Side-chain swaps in a nanobody designed against a luciferase domain-containing protein

The target was a luciferase domain-containing protein from Streptosporangiaceae: MLSRWRPVRDDSNMAVRAHTSDRSTEGVANVAAQLVRWPDLALKRTRRGLGFRSGGREIVRMPGDHTAELLLTTAVIDRWARVLTDCRRVTPGRDAGWVTMTIEGKADADLFLSLVSVAIKVNQASR

The starting nanobody, numbered sequentially along its chain, was: QVQLQESGGGLVQAGGSLRLSCAASGNIYRIGIMGWYRQAPGKEREFVAAILPGGTTSYADSVKGRFTISRDNAKNTVYLQMNSLKPEDTAVYYCASALGLYWGQGTQVTVSS

All structures and binding outcomes below were predicted by computation, and none was measured in an experiment.

Round 1 changed the nanobody's isoleucine 31 to tyrosine, leucine 52 to arginine, proline 53 to leucine and leucine 99 to alanine. By the model, the variant was far less likely to bind than the template (the best design so far, here the starting one). Leu52 and Pro53 had rested on target Leu111, and Leu99 on target Trp80, Leu115 and Val118. No reliable complex emerged, but adding charge and removing bulk may have suited this hydrophobic surface poorly.

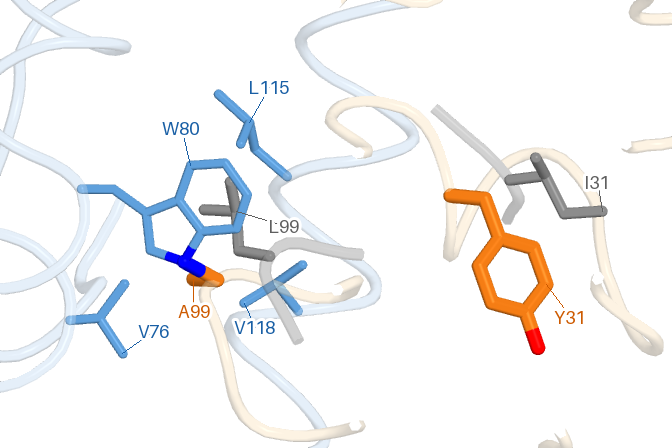
Leucine 99 to alanine and isoleucine 31 to tyrosine (old side chains gray, new orange), with target Trp80, Leu115 and Val118 (blue). In every panel, a dashed line is a polar contact in that particular model; the text counts only contacts that most of the models share.

In round 2, alanine 50 to serine and glycine 100 to leucine made binding less likely in the model. Leu100 reached target Arg79 and Trp80, but the more polar Ser50 only grazed target Val83, where alanine had packed. Binder Asp61 also lost its salt bridge to target Arg82, so the losses perhaps outweighed the gains.

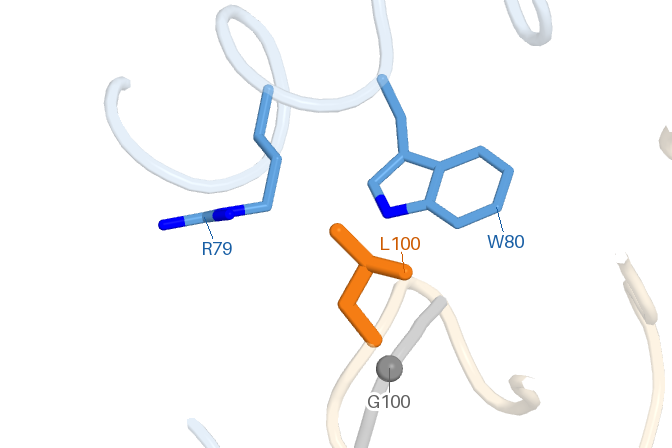
Glycine 100 to leucine, with target Arg79 and Trp80.

Round 3 combined arginine 30 to serine, alanine 50 to tyrosine, serine 58 to lysine and leucine 99 to tyrosine. Predicted binding became far less likely, and the binder could not be placed with confidence. The swaps removed Arg30's salt bridge to target Asp40 and Ser58's hydrogen bond to target Asp86, and the tyrosines may have crowded the interface.

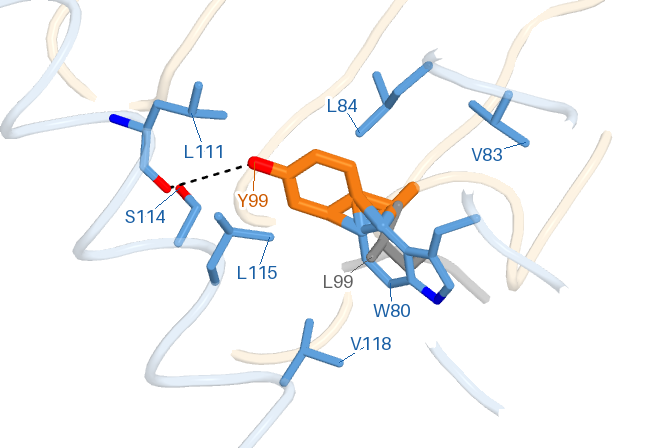
Leucine 99 to tyrosine, with target Trp80, Leu115 and Val118.

With leucine 52 to lysine, glycine 54 to serine and leucine 99 to phenylalanine, the round 4 variant was modelled as much less likely to bind. Its geometry was uncertain, though lysine plausibly fitted badly where Leu52 had covered the nonpolar target residues Cys87 and Leu111.

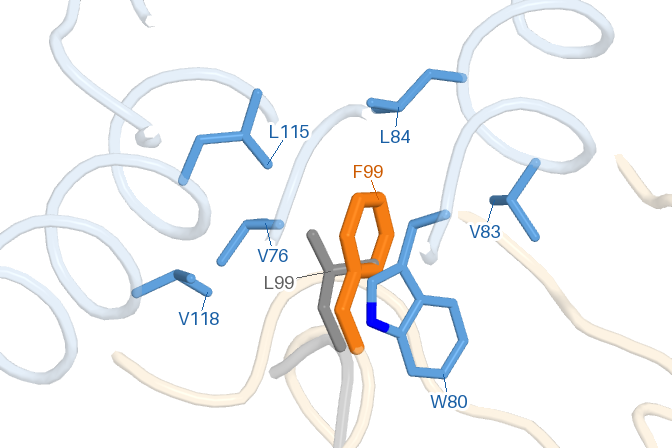
Leucine 99 to phenylalanine, overlaid on the template's pose, with target Trp80, Leu115 and Val118.

Round 5, leucine 52 to methionine and serine 58 to tyrosine, lowered the computed likelihood of binding. Methionine kept the hydrophobic character, but tyrosine may have been too long to reproduce serine's hydrogen bond to target Asp86. No dependable structure was available to check this.

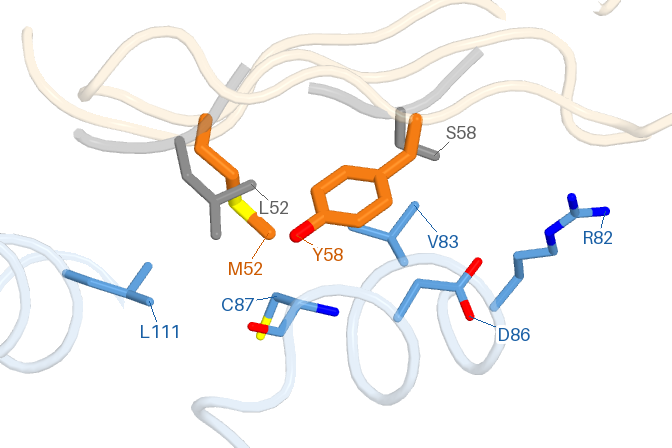
Serine 58 to tyrosine and leucine 52 to methionine, with target Asp86, Cys87 and Leu111.

Round 6 swapped glycine 54 to leucine and tyrosine 102 to tryptophan, and the model found binding far less likely. The original residues had only brushed target Ala107 and Lys121, respectively, and the variant had no trustworthy placement, so contacts did not explain the drop.

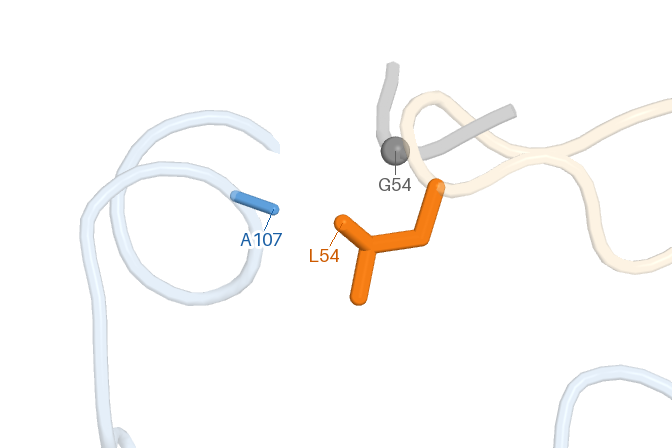
Glycine 54 to leucine, with target Ala107.

In round 7, leucine 99 to methionine and leucine 101 to isoleucine gave a design more likely to bind, by the model, and it became the template. Met99 kept leucine's contacts, including a backbone hydrogen bond to target Trp80, and also reached target Val76. Ile101 stayed against target Val118 and Lys121. Methionine's longer reach may have helped, although neither swap was tested alone.

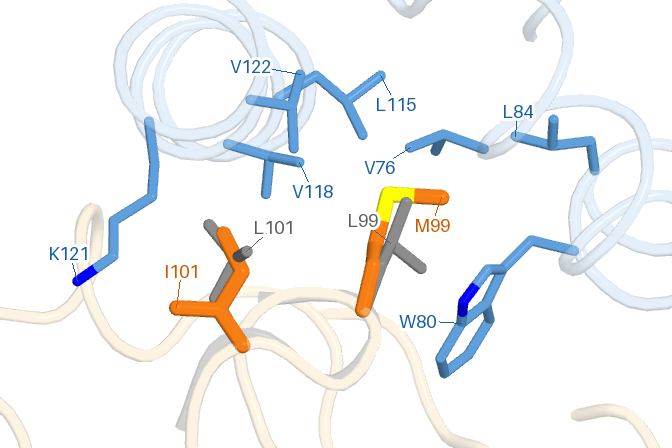
Leucine 99 to methionine and leucine 101 to isoleucine, with target Val76, Trp80, Val118 and Lys121.

Round 8 changed leucine 52 to isoleucine, glycine 55 to aspartate, methionine 99 to leucine and isoleucine 101 to phenylalanine. Binding was predicted to be less likely. Ile52 added target Val83 and Phe101 added target Val122, while position 55 still had no lasting contact. However, Leu99 fell short of target Val76, and binder Tyr29 left target Asp110 and Leu113, possibly the costlier changes.

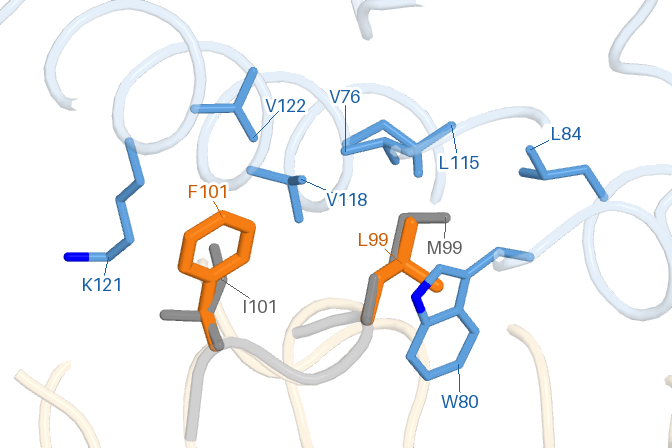
Methionine 99 to leucine and isoleucine 101 to phenylalanine, with target Val76, Trp80, Val118 and Val122.

Isoleucine 33 to leucine, leucine 52 to isoleucine and methionine 99 to leucine left the round 9 variant less likely to bind in the model. Position 33 lost its packing on target Leu111, position 52 on target Cys87, and position 99 on target Val76 and Leu115. All three remained hydrophobic, suggesting that side-chain shape also mattered.

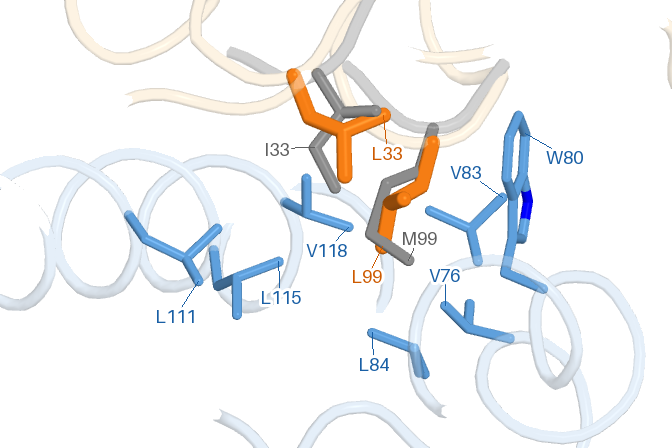
Methionine 99 to leucine and isoleucine 33 to leucine, with target Val76, Leu111 and Leu115.

Round 10 introduced methionine 34 to arginine, alanine 98 to asparagine and methionine 99 to leucine. The model judged this design far more likely to bind, and all three swaps were carried forward. Where alanine had only skimmed target Val118, Asn98 packed against it and hydrogen-bonded to target Ser117. Binder Ile33 also settled onto target Ser114 and Leu115. The amide's new contacts were a plausible cause, though Arg34, which had no steady target partner, could have acted indirectly.

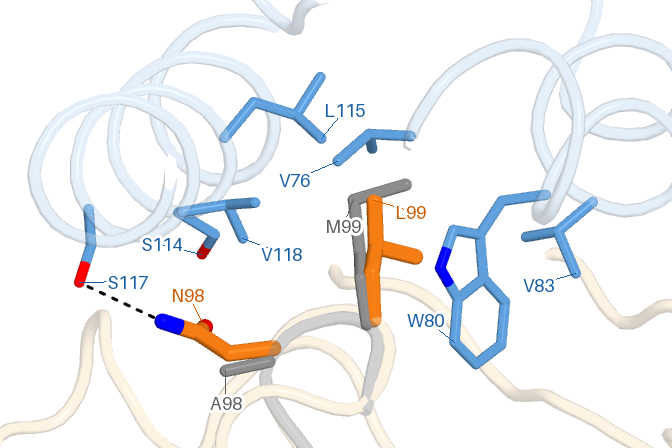
Methionine 99 to leucine and alanine 98 to asparagine, with target Trp80, Ser117 and Val118.

After threonine 57 to histidine and isoleucine 101 to aspartate in round 11, modelled binding was less likely. His57 remained marginal to target Asp86. Asp101 made a backbone hydrogen bond to target Lys121 but no salt bridge, so its charge may have gone uncompensated. Binder Tyr37 and Ala50 also lost their packing on target Trp80 and Val83, respectively.

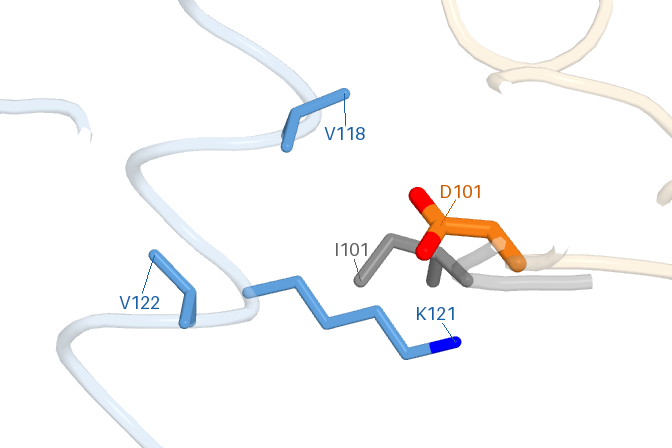
Isoleucine 101 to aspartate, with target Val118, Lys121 and Val122.

Round 12 paired arginine 30 to lysine with serine 58 to aspartate, reducing the predicted chance of binding. Position 30 made little contact either way. Asp58 gained a salt bridge to target Arg82 but replaced serine's hydrogen bond to target Asp86 with a close pairing of negative charges, probably an unfavorable trade.

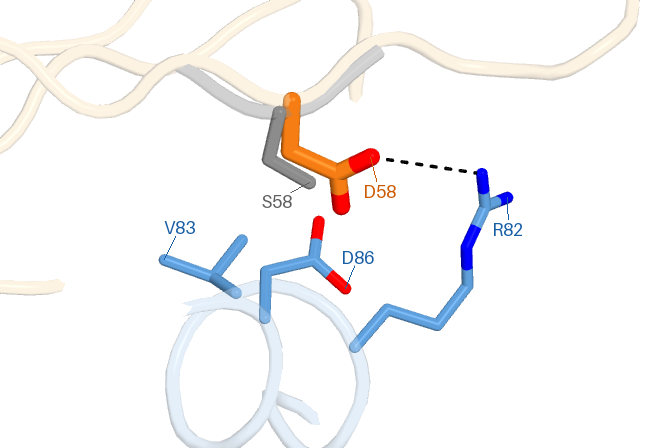
Serine 58 to aspartate, with target Arg82, Val83 and Asp86.

In round 13, tyrosine 29 to leucine and isoleucine 33 to leucine made the design far less likely to bind, by the model. Tyr29 had hydrogen-bonded to target Gln34 and lain against target Trp38 and Leu113. Leucine, lacking both ring and hydroxyl, held none of these contacts. Leu33 only grazed target Leu111, Ser114 and Leu115, where isoleucine had packed.

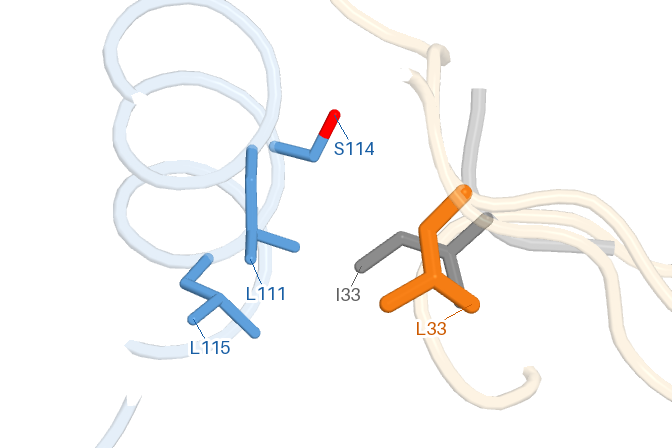
Isoleucine 33 to leucine, with target Leu111, Ser114 and Leu115.

Round 14 changed glycine 32 to aspartate, leucine 52 to lysine, leucine 99 to glutamate and tyrosine 102 to serine. The computed likelihood of binding fell sharply, and no convincing complex was found. Charges had replaced the leucines covering target Val83, Cys87, Leu111, Trp80 and Val118, and burying them there would presumably be costly.

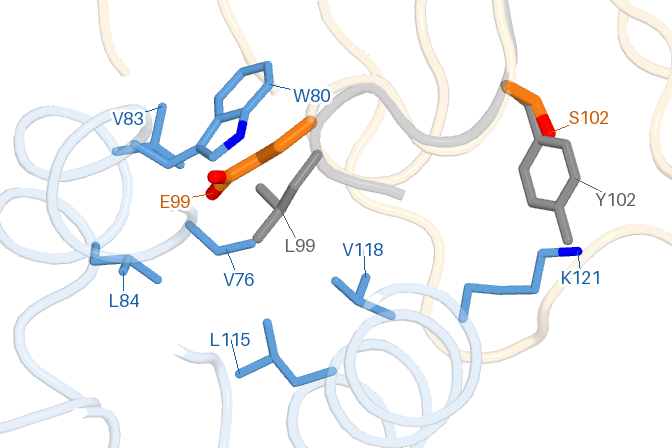
Leucine 99 to glutamate and tyrosine 102 to serine, overlaid on the template's pose, with target Trp80, Val118 and Lys121.

Threonine 56 to arginine, tyrosine 59 to aspartate and asparagine 98 to leucine, in round 15, made binding much less likely in the model. Arg56 gave up threonine's contact with target Cys87 and approached the like-charged target Arg88. Asp59 kept the backbone hydrogen bond to target Arg82. Leu98 packed against target Ser117 without asparagine's hydrogen bond, and binder Tyr29 lost its bond to target Gln34.

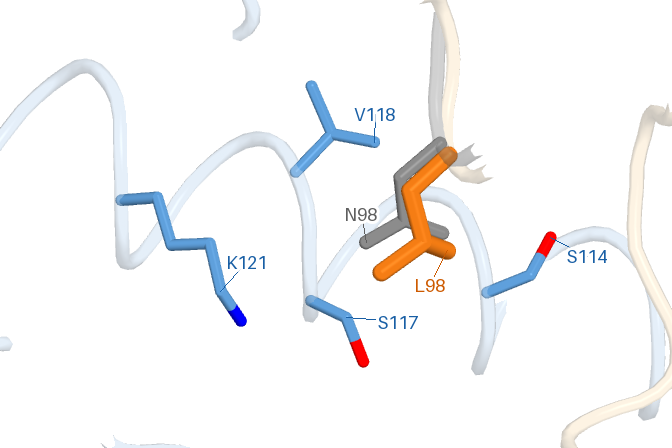
Asparagine 98 to leucine, with target Ser117 and Val118.

Round 16 combined arginine 30 to aspartate, glycine 32 to leucine, leucine 99 to valine and isoleucine 101 to leucine. The result was predicted more likely to bind and became the template. Two formerly marginal positions engaged, as Asp30 hydrogen-bonded to target Ser117 and Leu32 packed against target Asp110. Val99 stayed on target Trp80 but shifted its backbone bond to target Arg79 and left target Val118, which Leu101 picked up. Together these changes apparently outweighed the loss of binder Asn98's bond to target Ser117.

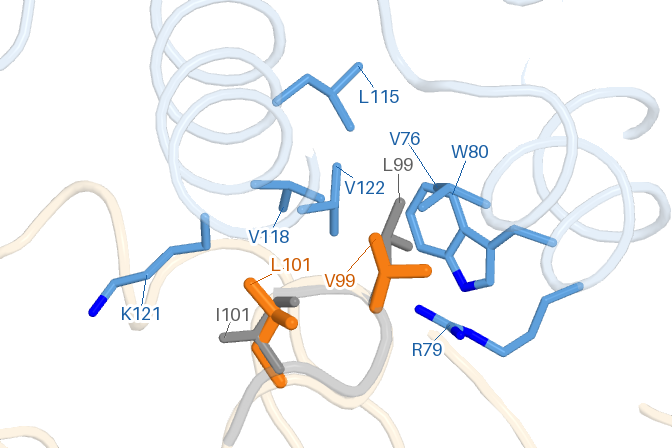
Leucine 99 to valine and isoleucine 101 to leucine, with target Arg79, Trp80, Val118 and Lys121.

Round 17 swapped leucine 52 to glutamate, tyrosine 59 to threonine and asparagine 98 to leucine, and the model rated binding far less likely. Leu52 had covered target Trp80, Val83 and Cys87, whereas Glu52 met only target Leu111. Thr59 kept the backbone bond to target Arg82, and Leu98 stayed on target Val118. A carboxylate on the hydrophobic patch seemed the likeliest cause, though it was not tested alone.

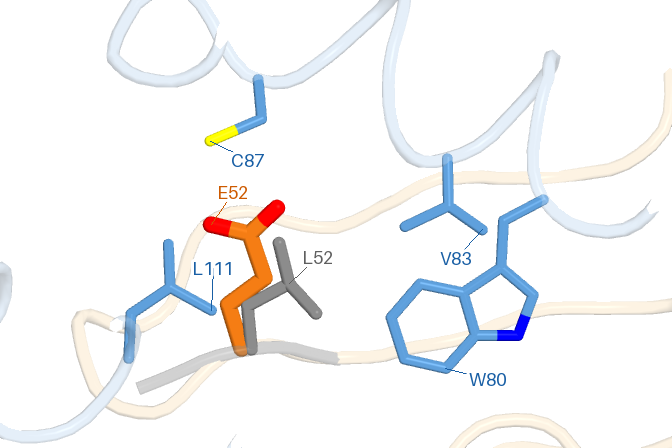
Leucine 52 to glutamate, with target Trp80, Val83, Cys87 and Leu111.

In round 18, tyrosine 29 to leucine and proline 53 to alanine gave a variant modelled as far less likely to bind. Tyr29 had engaged target Gln34, Trp38, Asp110 and Leu113, and Pro53 had rested on target Asp110 and Leu111. The smaller replacements may have given up these contacts, but their placement was uncertain.

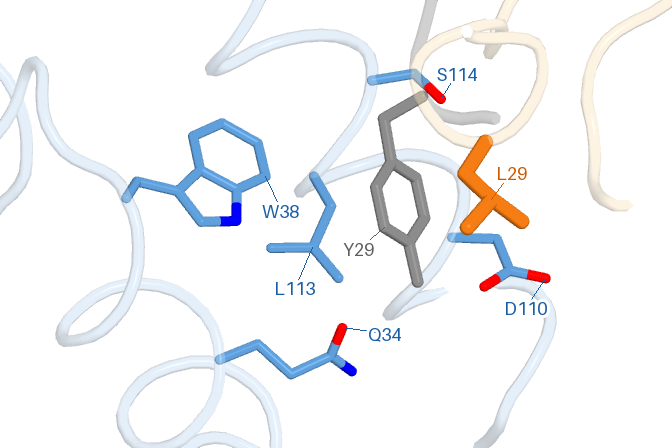
Tyrosine 29 to leucine, overlaid on the template's pose, with target Gln34, Trp38, Asp110 and Leu113.

The best design was that of round 16, which had a confidently predicted interface and was far more likely to bind than the starting nanobody, by the model. It differed from the start at Asp30, Leu32, Arg34, Asn98 and Val99: QVQLQESGGGLVQAGGSLRLSCAASGNIYDILIRGWYRQAPGKEREFVAAILPGGTTSYADSVKGRFTISRDNAKNTVYLQMNSLKPEDTAVYYCASNVGLYWGQGTQVTVSS

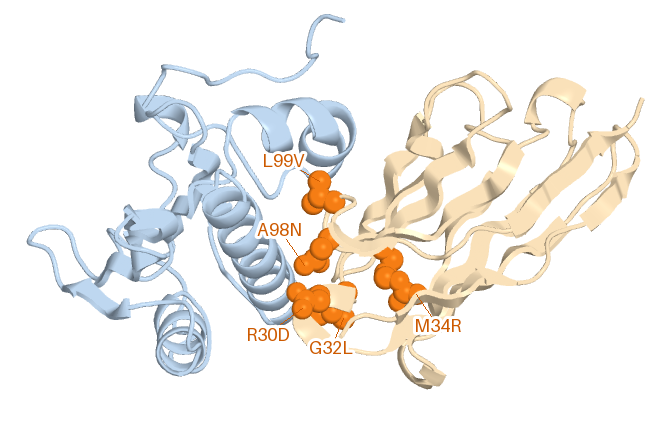
The final complex, with the target pale blue, the binder pale orange and side chains that differ from the start as orange spheres.

Overall, the predictions favored aliphatic side chains over the target's helical patch of Trp80, Val83, Cys87, Leu111, Leu115 and Val118. In the binder, this meant Ile33, a small Ala50, Leu52, Pro53, valine, leucine or methionine at 99, and leucine or isoleucine at 101. Around that core they favored Tyr29 against target Gln34 and Trp38, Leu32 against target Asp110, a hydrogen-bond partner for target Ser117 (Asp30 or Asn98), and a small, neutral Ser58 beside target Asp86, with binder Asp61 pairing with target Arg82. They disfavored designs with charge at 52 or 99, aromatic rings or alanine at 99, leucine at 29, 33 or 98, or like charges beside target Asp86 and Arg88. Because every round combined swaps, these preferences for individual positions remained inferences.